The target is a stretch of the RNA polymerase sigma subunit from Prevotellaceae, a member of the protein family that directs bacterial RNA polymerase to its promoters. Structures and outcomes alike are computed here: each reported effect on binding is a calculated estimate, and none has been measured.

Target sequence: MKDLGNLSHPSAKVKERYLMKIGREPLLSHDEEHELARKIRKGGSEGERAKEKLIRANLRFVVSVAKRYQHRGLALTDLIDEGNIGLIKAVERFDETRGFKFIQYAIWWIRQSILQAIAEQKHITRISLDKIGSLK

The binder is a 66-residue miniprotein whose two interface helices are joined by a long loop.

Starting design: SKEIEELKAIKEALIKILEDLIGEKLDDPKPKKGPDENNPVNRKLNKVFNEDEKVEKKLKKLKEQQ

Backbone model:
Amino acid sequence: MKDLGNLSHPSAKVKERYLMKIGREPLLSHDEEHELARKIRKGGSEGERAKEKLIRANLRFVVSVAKRYQHRGLALTDLIDEGNIGLIKAVERFDETRGFKFIQYAIWWIRQSILQAIAEQKHITRISLDKIGSLK
Amino acid sequence: SKEIEELKAIKEALIKILEDLIGEKLDDPKPKKGPDENNPVNRKLNKVFNEDEKVEKKLKKLKEQQ
Repeated sequence: MKDLGNLSHPSAKVKERYLMKIGREPLLSHDEEHELARKIRKGGSEGERAKEKLIRANLRFVVSVAKRYQHRGLALTDLIDEGNIGLIKAVERFDETRGFKFIQYAIWWIRQSILQAIAEQKHITRISLDKIGSLK
Repeated sequence: SKEIEELKAIKEALIKILEDLIGEKLDDPKPKKGPDENNPVNRKLNKVFNEDEKVEKKLKKLKEQQ
């Protein structure tokens, strides 16, 4: 018998479609990453398109990292959003001349953004309690 | 057709291995130094990326022959 309460939640359907969409992006070769990094450094409309392509090709890996931090006080969607911010920082800072794949560099930024968000979630909660106490 | 399906299956397996490796906890390099070349996870990542590029090249060649 179907259980409508367990079949689909609207946020679960949105998450499932996002995961399928990003999973269809092809992986970039070393040479493709090099070319995109050069275009990003040059800027302009070509630079913005190159930035979007490099981000899109690596969104699936943000999910892989974010899953390791579930049950630490943030929902998976929040962890993905924070990891995506870290990915964007990595795109802006990546030095393609070092010979590494982009994600080998970006993992550091992704994890740091997630960890900072977890720490700030705890700090915001402490501040909220302190503010209530000082008002009374 | 069968060769293409086999290559697609290999690519899916490589991507899953890659996602698991990326999700593992790594020693975090400082941004100015870059990734640690001696970290064995980074070496495994490089192997998986190299194999994925080989499979993708074969798929492209087979599709162009159609």

In the predicted complex, helix 1 of the binder lies against the target's helices. Ile15 and Leu18 rest on the target's Leu27, with Ile15 also meeting Arg60 and Leu18 meeting Phe61. Glu19 forms a salt bridge with the target's Arg60, and Ile22 sits among Phe61, Ile103 and Ile107. At the end of this helix, the backbones of Gly23 and Glu24 hydrogen-bond to the target's Arg68 and Arg111, while Leu26 touches Ile107. The loop runs past the target's Trp108 and Phe100, with Asp28 forming a salt bridge to Arg111. In helix 2, Asn46 hydrogen-bonds to the target's Gln104, Phe49 covers Lys101 and Ile103, and Glu53 meets Ser29.

The first variant carries two substitutions, glutamine in place of Lys30 and glutamine in place of Leu45. For this variant, predicted affinity for the target falls far below that of the running best, which is still the starting design. Lys30, in the loop, has no steady partner on the target, and Leu45, in helix 2, only grazes the target's Gln104. With both changed, the model no longer settles on a way of docking. Swapping greasy Leu45 for a polar side chain may contribute, but the pair cannot be separated here.

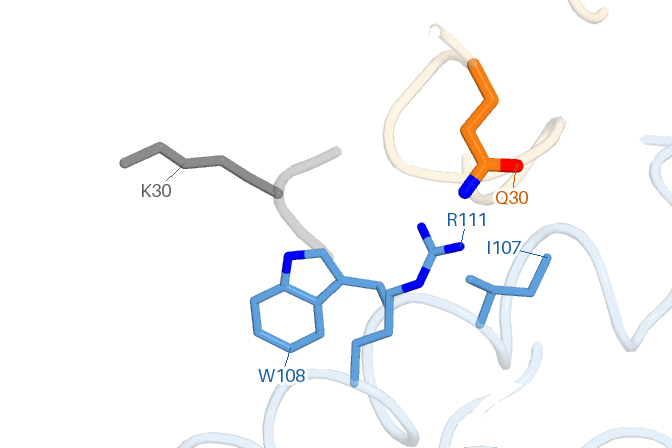
Glutamine (orange) over the original Lys30 (gray), laid onto the earlier design's pose, with the target's Ile107, Trp108 and Arg111 in blue. Throughout, dashed lines are the polar contacts of just the one model drawn; the discussion ignores those that don't recur across predictions.

The next variant has asparagine in place of Leu18. All told, it is predicted to bind the target much more weakly. Leu18 sits in helix 1 against the target's Leu27 and Phe61, both greasy. With asparagine there, the predicted complex loses its definition. A likely reason is polarity: asparagine's amide is a poor match for such neighbors.

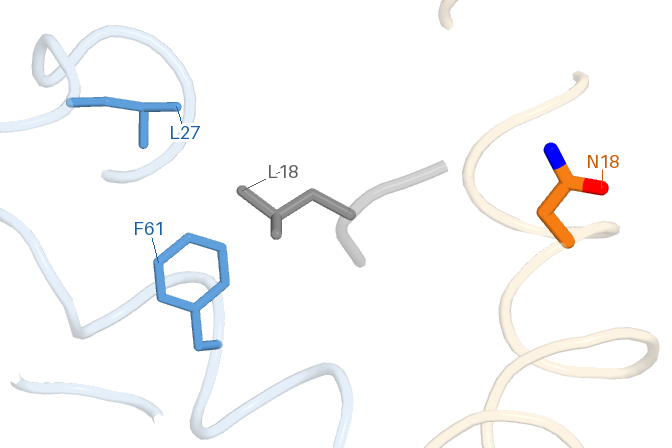
Asparagine in place of Leu18, laid onto the earlier design's pose, beside the target's Leu27 and Phe61.

Another variant at this position has alanine in place of Leu18. Once this is made, the modelled interaction with the target is severely undermined. Alanine is nonpolar, so polarity cannot be the whole story at this site. It is also much smaller than leucine, and probably leaves the space beside the target's Leu27 and Phe61 underfilled. Again no dependable arrangement of the two proteins emerges.

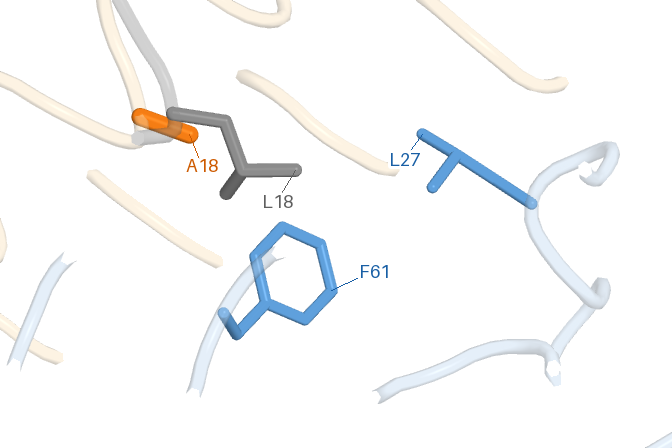
Alanine in place of Leu18, laid onto the earlier design's pose, beside the target's Leu27 and Phe61.

Near the end of helix 1, the substitution is lysine in place of Leu26. Should it be adopted, the target is expected to be held far more weakly. Leu26 rests on the target's Ile107, a greasy contact. Lysine brings a positive charge to that spot, which is a plausible reason for the model's failure to place the binder with any certainty.

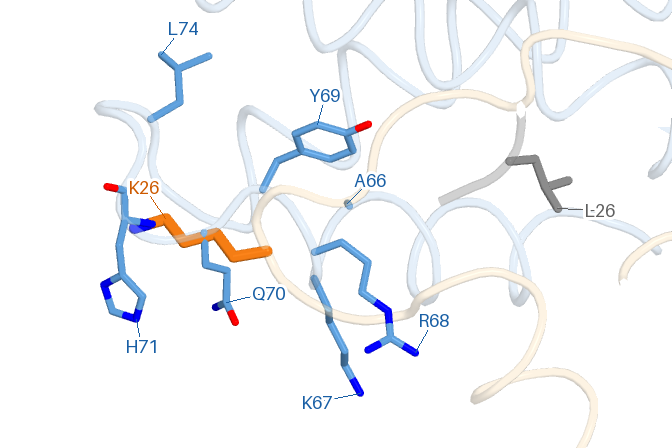
Lysine in place of Leu26, laid onto the earlier design's pose, with target residues including Lys67, Arg68 and Tyr69.

Two substitutions come together in the next variant: arginine in place of Glu24 and glutamate in place of Leu45. For this variant, predicted affinity relative to the running best falls sharply. Glu24 reaches the target's Arg111 through its backbone, and Leu45 lightly brushes Gln104. Neither contact survives in a trustworthy pose. Arginine may repel the positively charged Arg111, but the glutamate changes at the same time, so the blame cannot be assigned.

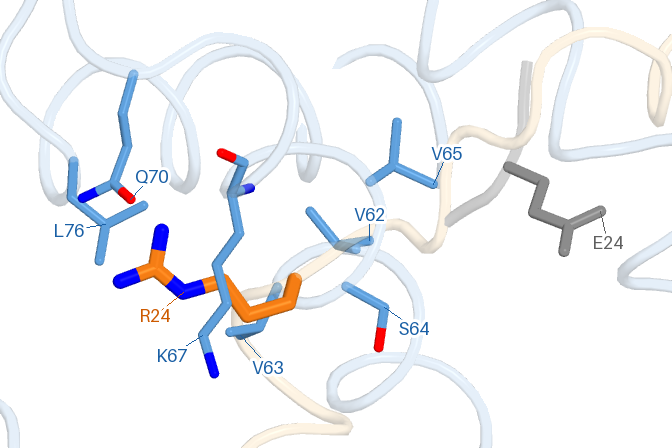
Arginine in place of Glu24, laid onto the earlier design's pose, with target residues including Ser64, Val65 and Lys67.

In the loop, one variant has tryptophan in place of Pro29 and tyrosine in place of Pro31. All told, it is predicted to bind the target much more weakly. Pro29 lies on the target's Trp108 and also hydrogen-bonds to it through its backbone, while Pro31 makes only light contact with the same residue. Aromatic side chains might seem natural partners for a tryptophan, yet the docking becomes uncertain. Two bulky rings may simply be too large for this part of the loop, though neither is tested alone.

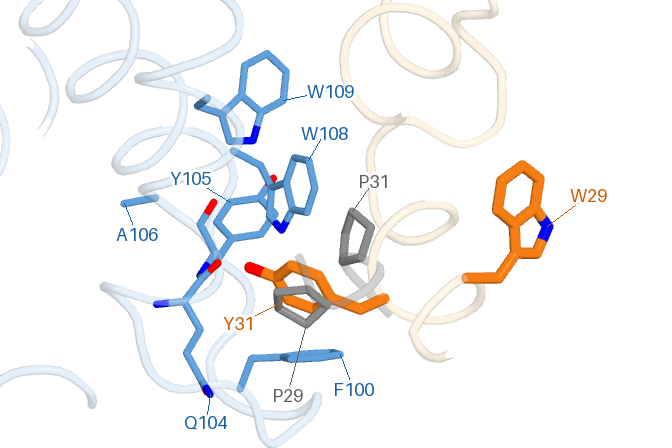
Tryptophan in place of Pro29 and tyrosine in place of Pro31, near the target's Gln104, Tyr105 and Trp108.

In helix 2, a single substitution puts isoleucine in place of Leu45. Once it is made, the predicted interaction with the target is badly undermined. Isoleucine has the same atoms as leucine and is just as greasy, so only the shape of the side chain differs. Leu45 has no more than a glancing contact with the target's Gln104, and that contact does not explain so large a loss. The result does show that position 45 is sensitive by itself, which bears on both earlier pairs that altered it.

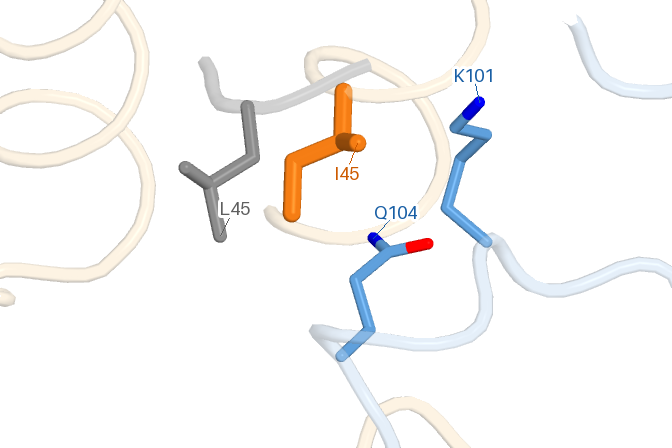
Isoleucine in place of Leu45, laid onto the earlier design's pose, beside the target's Lys101 and Gln104.

At the start of the loop, the substitution is leucine in place of Asp28. Should it be adopted, the target is expected to be held about equally tightly, and the starting design stays the running best. Asp28 forms a salt bridge with the target's Arg111 and lies against Trp108; leucine keeps only faint contact with both. Elsewhere, Leu26 gains a backbone hydrogen bond to Arg111, Leu45 settles on Gln104 and Phe49 reaches Phe61, while Asp52 leaves Leu27. These gains may offset the lost salt bridge.

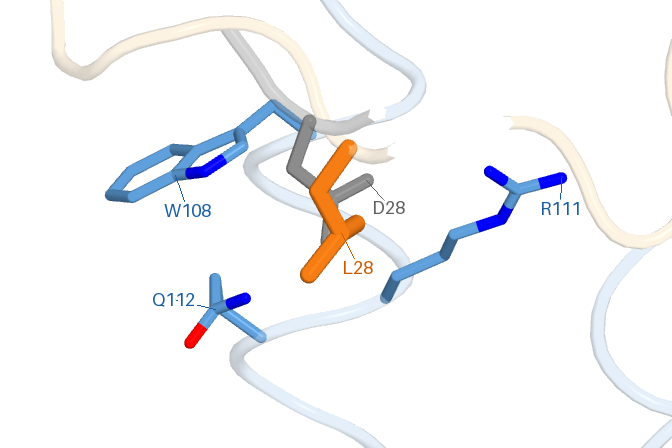
Leucine in place of Asp28, near the target's Trp108, Arg111 and Gln112.

Back in helix 1, the substitution is leucine in place of Gly23. For this variant, predicted affinity for the target rises far above that of the running best, and Leu23 is carried forward. Glycine has no side chain and offers the target's Arg68 only a backbone hydrogen bond. Leucine lays a greasy side chain over Val65 and Arg68, and neighboring Leu26 now touches both as well. Glu19 loses its salt bridge with Arg60, and Asp28 and Pro29 move off Trp108. The added nonpolar contact probably outweighs these losses.

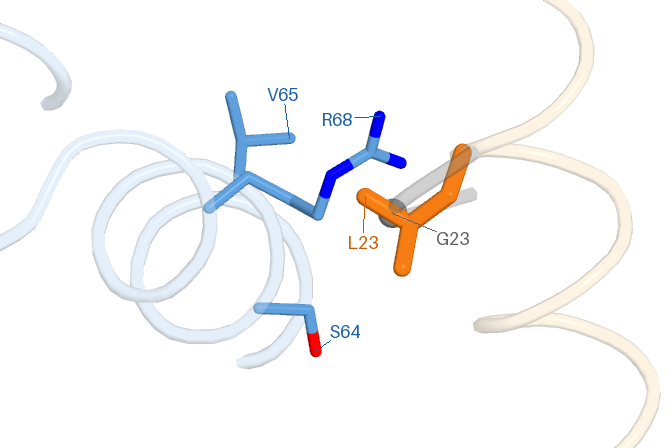
Leucine in place of Gly23, against the target's Ser64, Val65 and Arg68.

With Leu23 in place, a loop variant has proline in place of Lys33. All told, it is predicted to bind the target more weakly. Lys33 only skims the target's Arg98 and Phe100, whereas proline rests on Trp108. Lys25 gains Ile107, Asp27 a salt bridge with Arg68, and Asn46 a hydrogen bond to Gln104. In exchange, Leu23 leaves Val65, Lys30 leaves Trp108 and Pro31 leaves Tyr105. The balance of contacts does not clearly account for the decline.

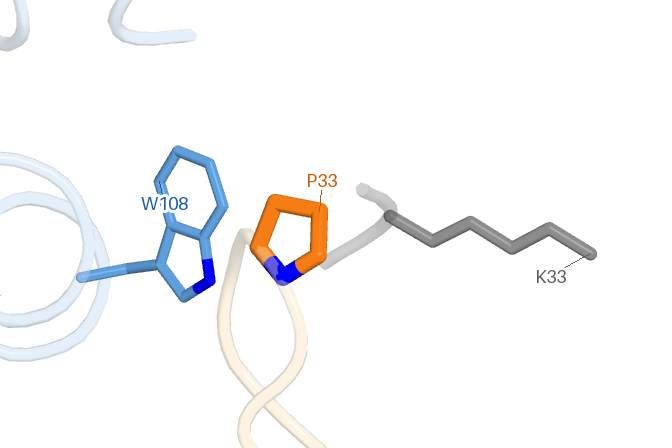
Proline in place of Lys33, with the old binder laid onto the new pose, beside the target's Trp108.

Helix 1 is revisited with tryptophan in place of Leu18. Once this is made, the computed interaction with the target is greatly undermined. Leu18 now rests on the target's Phe61. Tryptophan is greasy and aromatic, but far larger than leucine, and is probably too bulky for the space; the prediction again fails to commit to a binding arrangement.

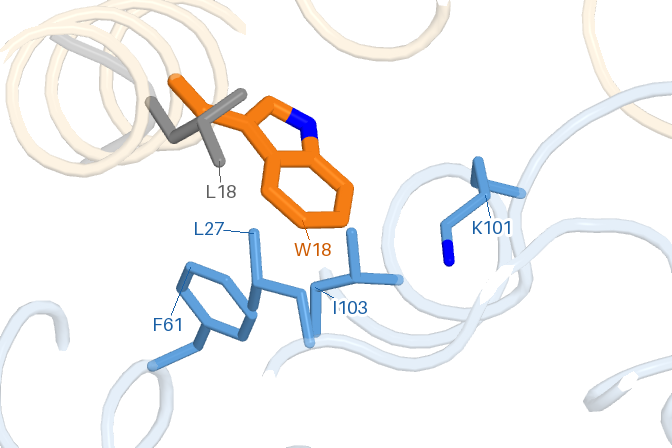
Tryptophan in place of Leu18, near the target's Leu27, Phe61, Lys101 and Ile103.

In the loop, the substitution is glutamate in place of Gly34. Should it be adopted, the target is expected to be held more tightly, and Glu34 joins Leu23 in the running best. Glycine lightly meets the target's Arg98 and Phe100; glutamate lightly meets Arg98 and Tyr105. Its negative charge near positive Arg98 is a plausible source of the gain. Lys33 also moves onto Trp108. Other shifts, among them a new salt bridge from Asp27 to Arg68 and the loss of Leu23's contact with Val65, also accompanied the weaker proline variant at position 33, so they explain little.

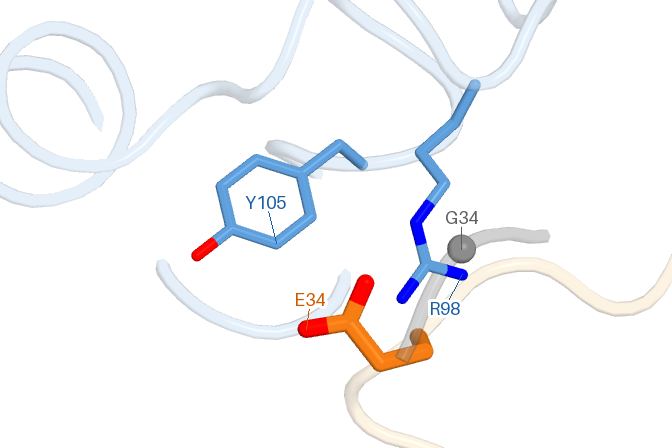
Glutamate in place of Gly34, with the old binder laid onto the new pose, near the target's Arg98 and Tyr105.

Another loop variant has valine in place of Pro31. For this variant, predicted affinity relative to the running best falls. Proline sits firmly against the target's Trp108 and Arg111, while valine keeps only slight contact with them. Leu26 also leaves Arg68, and Asn42 leaves Phe100. Valine is similar in size and greasiness, so proline's rigidity may be what helps here.

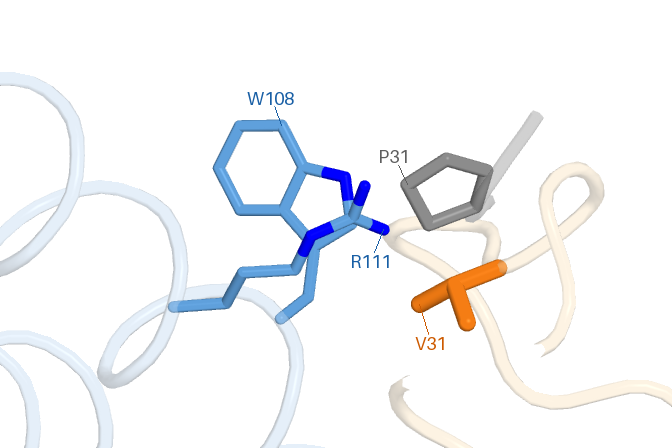
Valine in place of Pro31, beside the target's Trp108 and Arg111.

Helix 1 also yields a variant with alanine in place of Leu26. All told, it is predicted to bind the target no differently, and Leu26 stays. Leucine touches the target's Val65, Arg68, Ile107 and Arg111; alanine keeps only Val65, along with a backbone hydrogen bond to Arg111. Alanine, unlike the lysine tried here earlier, adds no charge, which may be why the loss of contact is tolerated.

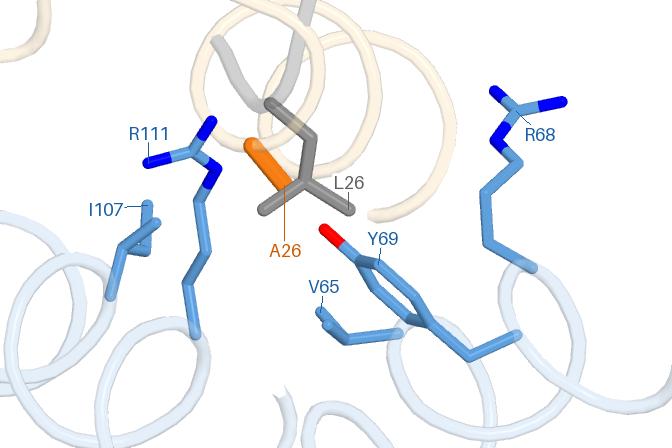
Alanine in place of Leu26, near the target's Val65, Arg68, Ile107 and Arg111.

In helix 2, the substitution is aspartate in place of Glu53. Once it is made, the modelled interaction with the target is preserved much as in the running best, which is left unchanged. Glutamate touches the target's Ser29 and its side chain hydrogen-bonds to the backbone of His30. Aspartate, one carbon shorter but equally charged, still meets Ser29 and hydrogen-bonds to His30. Ile15 gains Leu27, while Glu19 loses a hydrogen bond to Ser64.

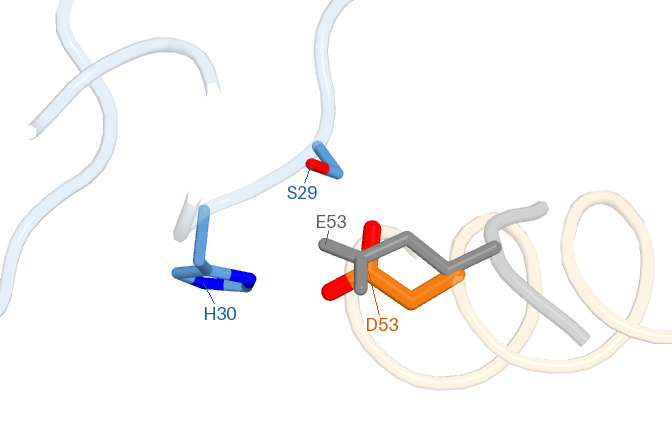
Aspartate in place of Glu53, beside the target's Ser29 and His30.

Also in helix 2, one variant has lysine in place of Phe49. Should it be adopted, the target is expected to be held far more weakly. Phenylalanine covers the target's Lys101 and Ile103. Lysine gains a salt bridge with the target's Glu33 and a hydrogen bond to the backbone of Leu28, yet gives up Ile103. Losing a large greasy ring probably costs more than the new polar contacts return.

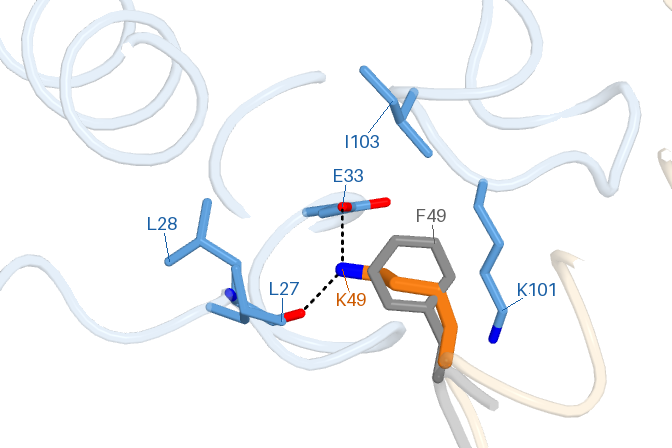
Lysine in place of Phe49, near the target's Leu27, Leu28, Glu33, Lys101 and Ile103.

In the loop again, the substitution is tryptophan in place of Lys32. For this variant, predicted affinity for the target falls. Lysine makes only faint contact with the target's Trp108; tryptophan lies against it and adds a backbone hydrogen bond. On contacts alone this looks like an improvement, so they do not explain the result.

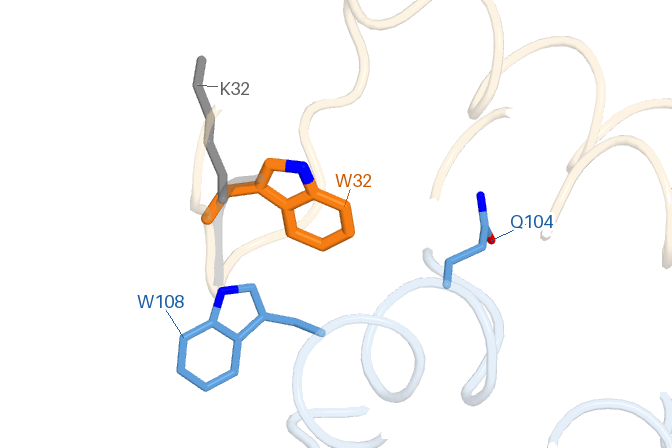
Tryptophan in place of Lys32, near the target's Gln104 and Trp108.

The following variant pairs isoleucine in place of Leu18 with serine in place of Asp36. All told, it is predicted to bind the target more strongly, and both substitutions are carried forward. Isoleucine keeps leucine's contact with the target's Phe61, and is close to it in size and greasiness. Serine, like aspartate, just reaches Phe100. Around them, Glu19 exchanges a hydrogen bond with Ser64 for a salt bridge with Arg60, and Leu23 touches Ser64 and Val65. The gain belongs to the pair, since neither is tested alone.

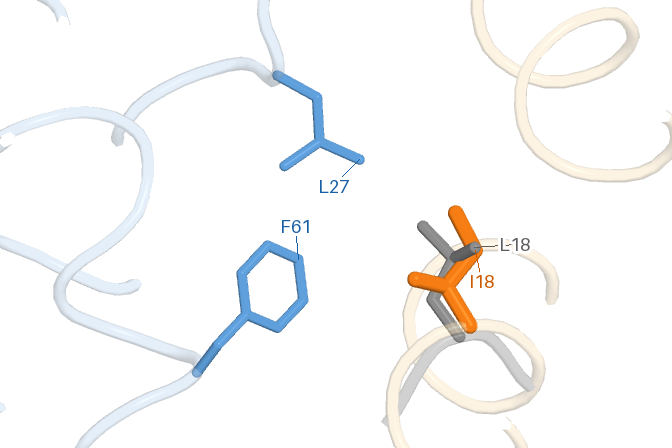
Isoleucine in place of Leu18, beside the target's Leu27 and Phe61.

A further pair has proline in place of Lys33 and aspartate in place of Glu53. Once both are made, the predicted interaction with the target is undermined. Lys33 touches the target's Trp108 and Trp109, and proline keeps only Trp108. Aspartate holds Ser29 and hydrogen-bonds to His30. Leu23 also leaves Arg68, and Asp28 loses its backbone hydrogen bond to Arg111. Aspartate alone made no difference earlier and proline alone was unfavorable, so proline is the likelier cause, although those tests used earlier versions of the binder.

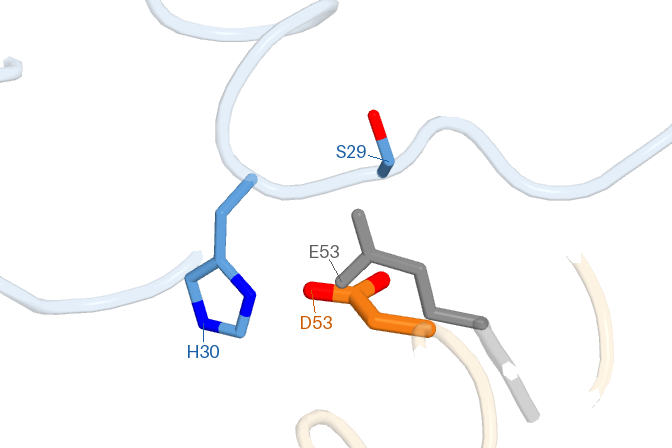
Aspartate in place of Glu53, beside the target's Ser29 and His30.

The overall best is therefore the running best with Ile18, Leu23, Glu34 and Ser36, predicted to bind far more strongly than the starting design.

Final design: SKEIEELKAIKEALIKIIEDLILEKLDDPKPKKEPSENNPVNRKLNKVFNEDEKVEKKLKKLKEQQ

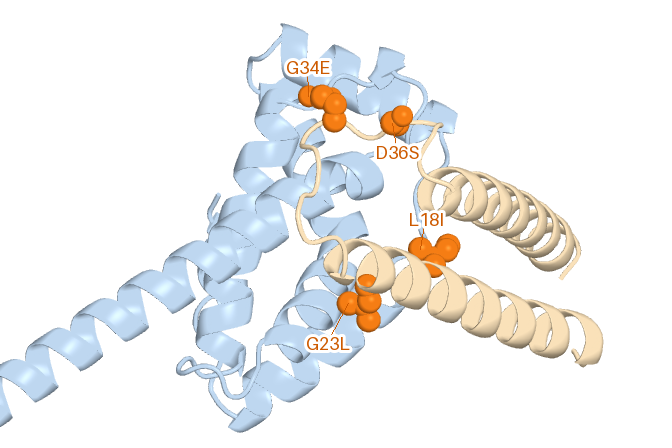
The whole final complex, with the target in pale blue, the binder in pale orange and the side chains that differ from the start as orange spheres.

What the predictions favor on this target is a greasy core with well-placed charges around it. In helix 1, position 18 meets the target's Phe61 and wants a mid-sized, branched, nonpolar side chain: leucine and isoleucine serve, while asparagine, alanine and tryptophan do not. Ile22, never varied, fills the space among Phe61, Ile103 and Ile107. Position 23 favors leucine over glycine, covering Val65 and Arg68. Position 26 accepts leucine or alanine, but a lysine there is best avoided. In helix 2, position 49 favors phenylalanine over lysine, and position 45 favors leucine even over isoleucine, for reasons the contacts leave open.

The target's arginines reward negative charge. In the final model Glu19 pairs with Arg60, Asp27 with Arg68 and Glu34 with Arg98, though only Glu34 was tested by substitution. Such pairs are not all essential, since Asp28 could become leucine at no clear cost. At position 53, glutamate and aspartate serve equally well near Ser29 and His30.

The loop beside Trp108 calls for restraint. The predictions favor keeping Pro31, Lys32 and Lys33, and bulky aromatics fared poorly there, even where tryptophan gained contact. The value of Ser36 remains unsettled, because it arrived together with Ile18. More contact is not always better: what counts is a side chain whose size, polarity and charge suit its neighbors on the target.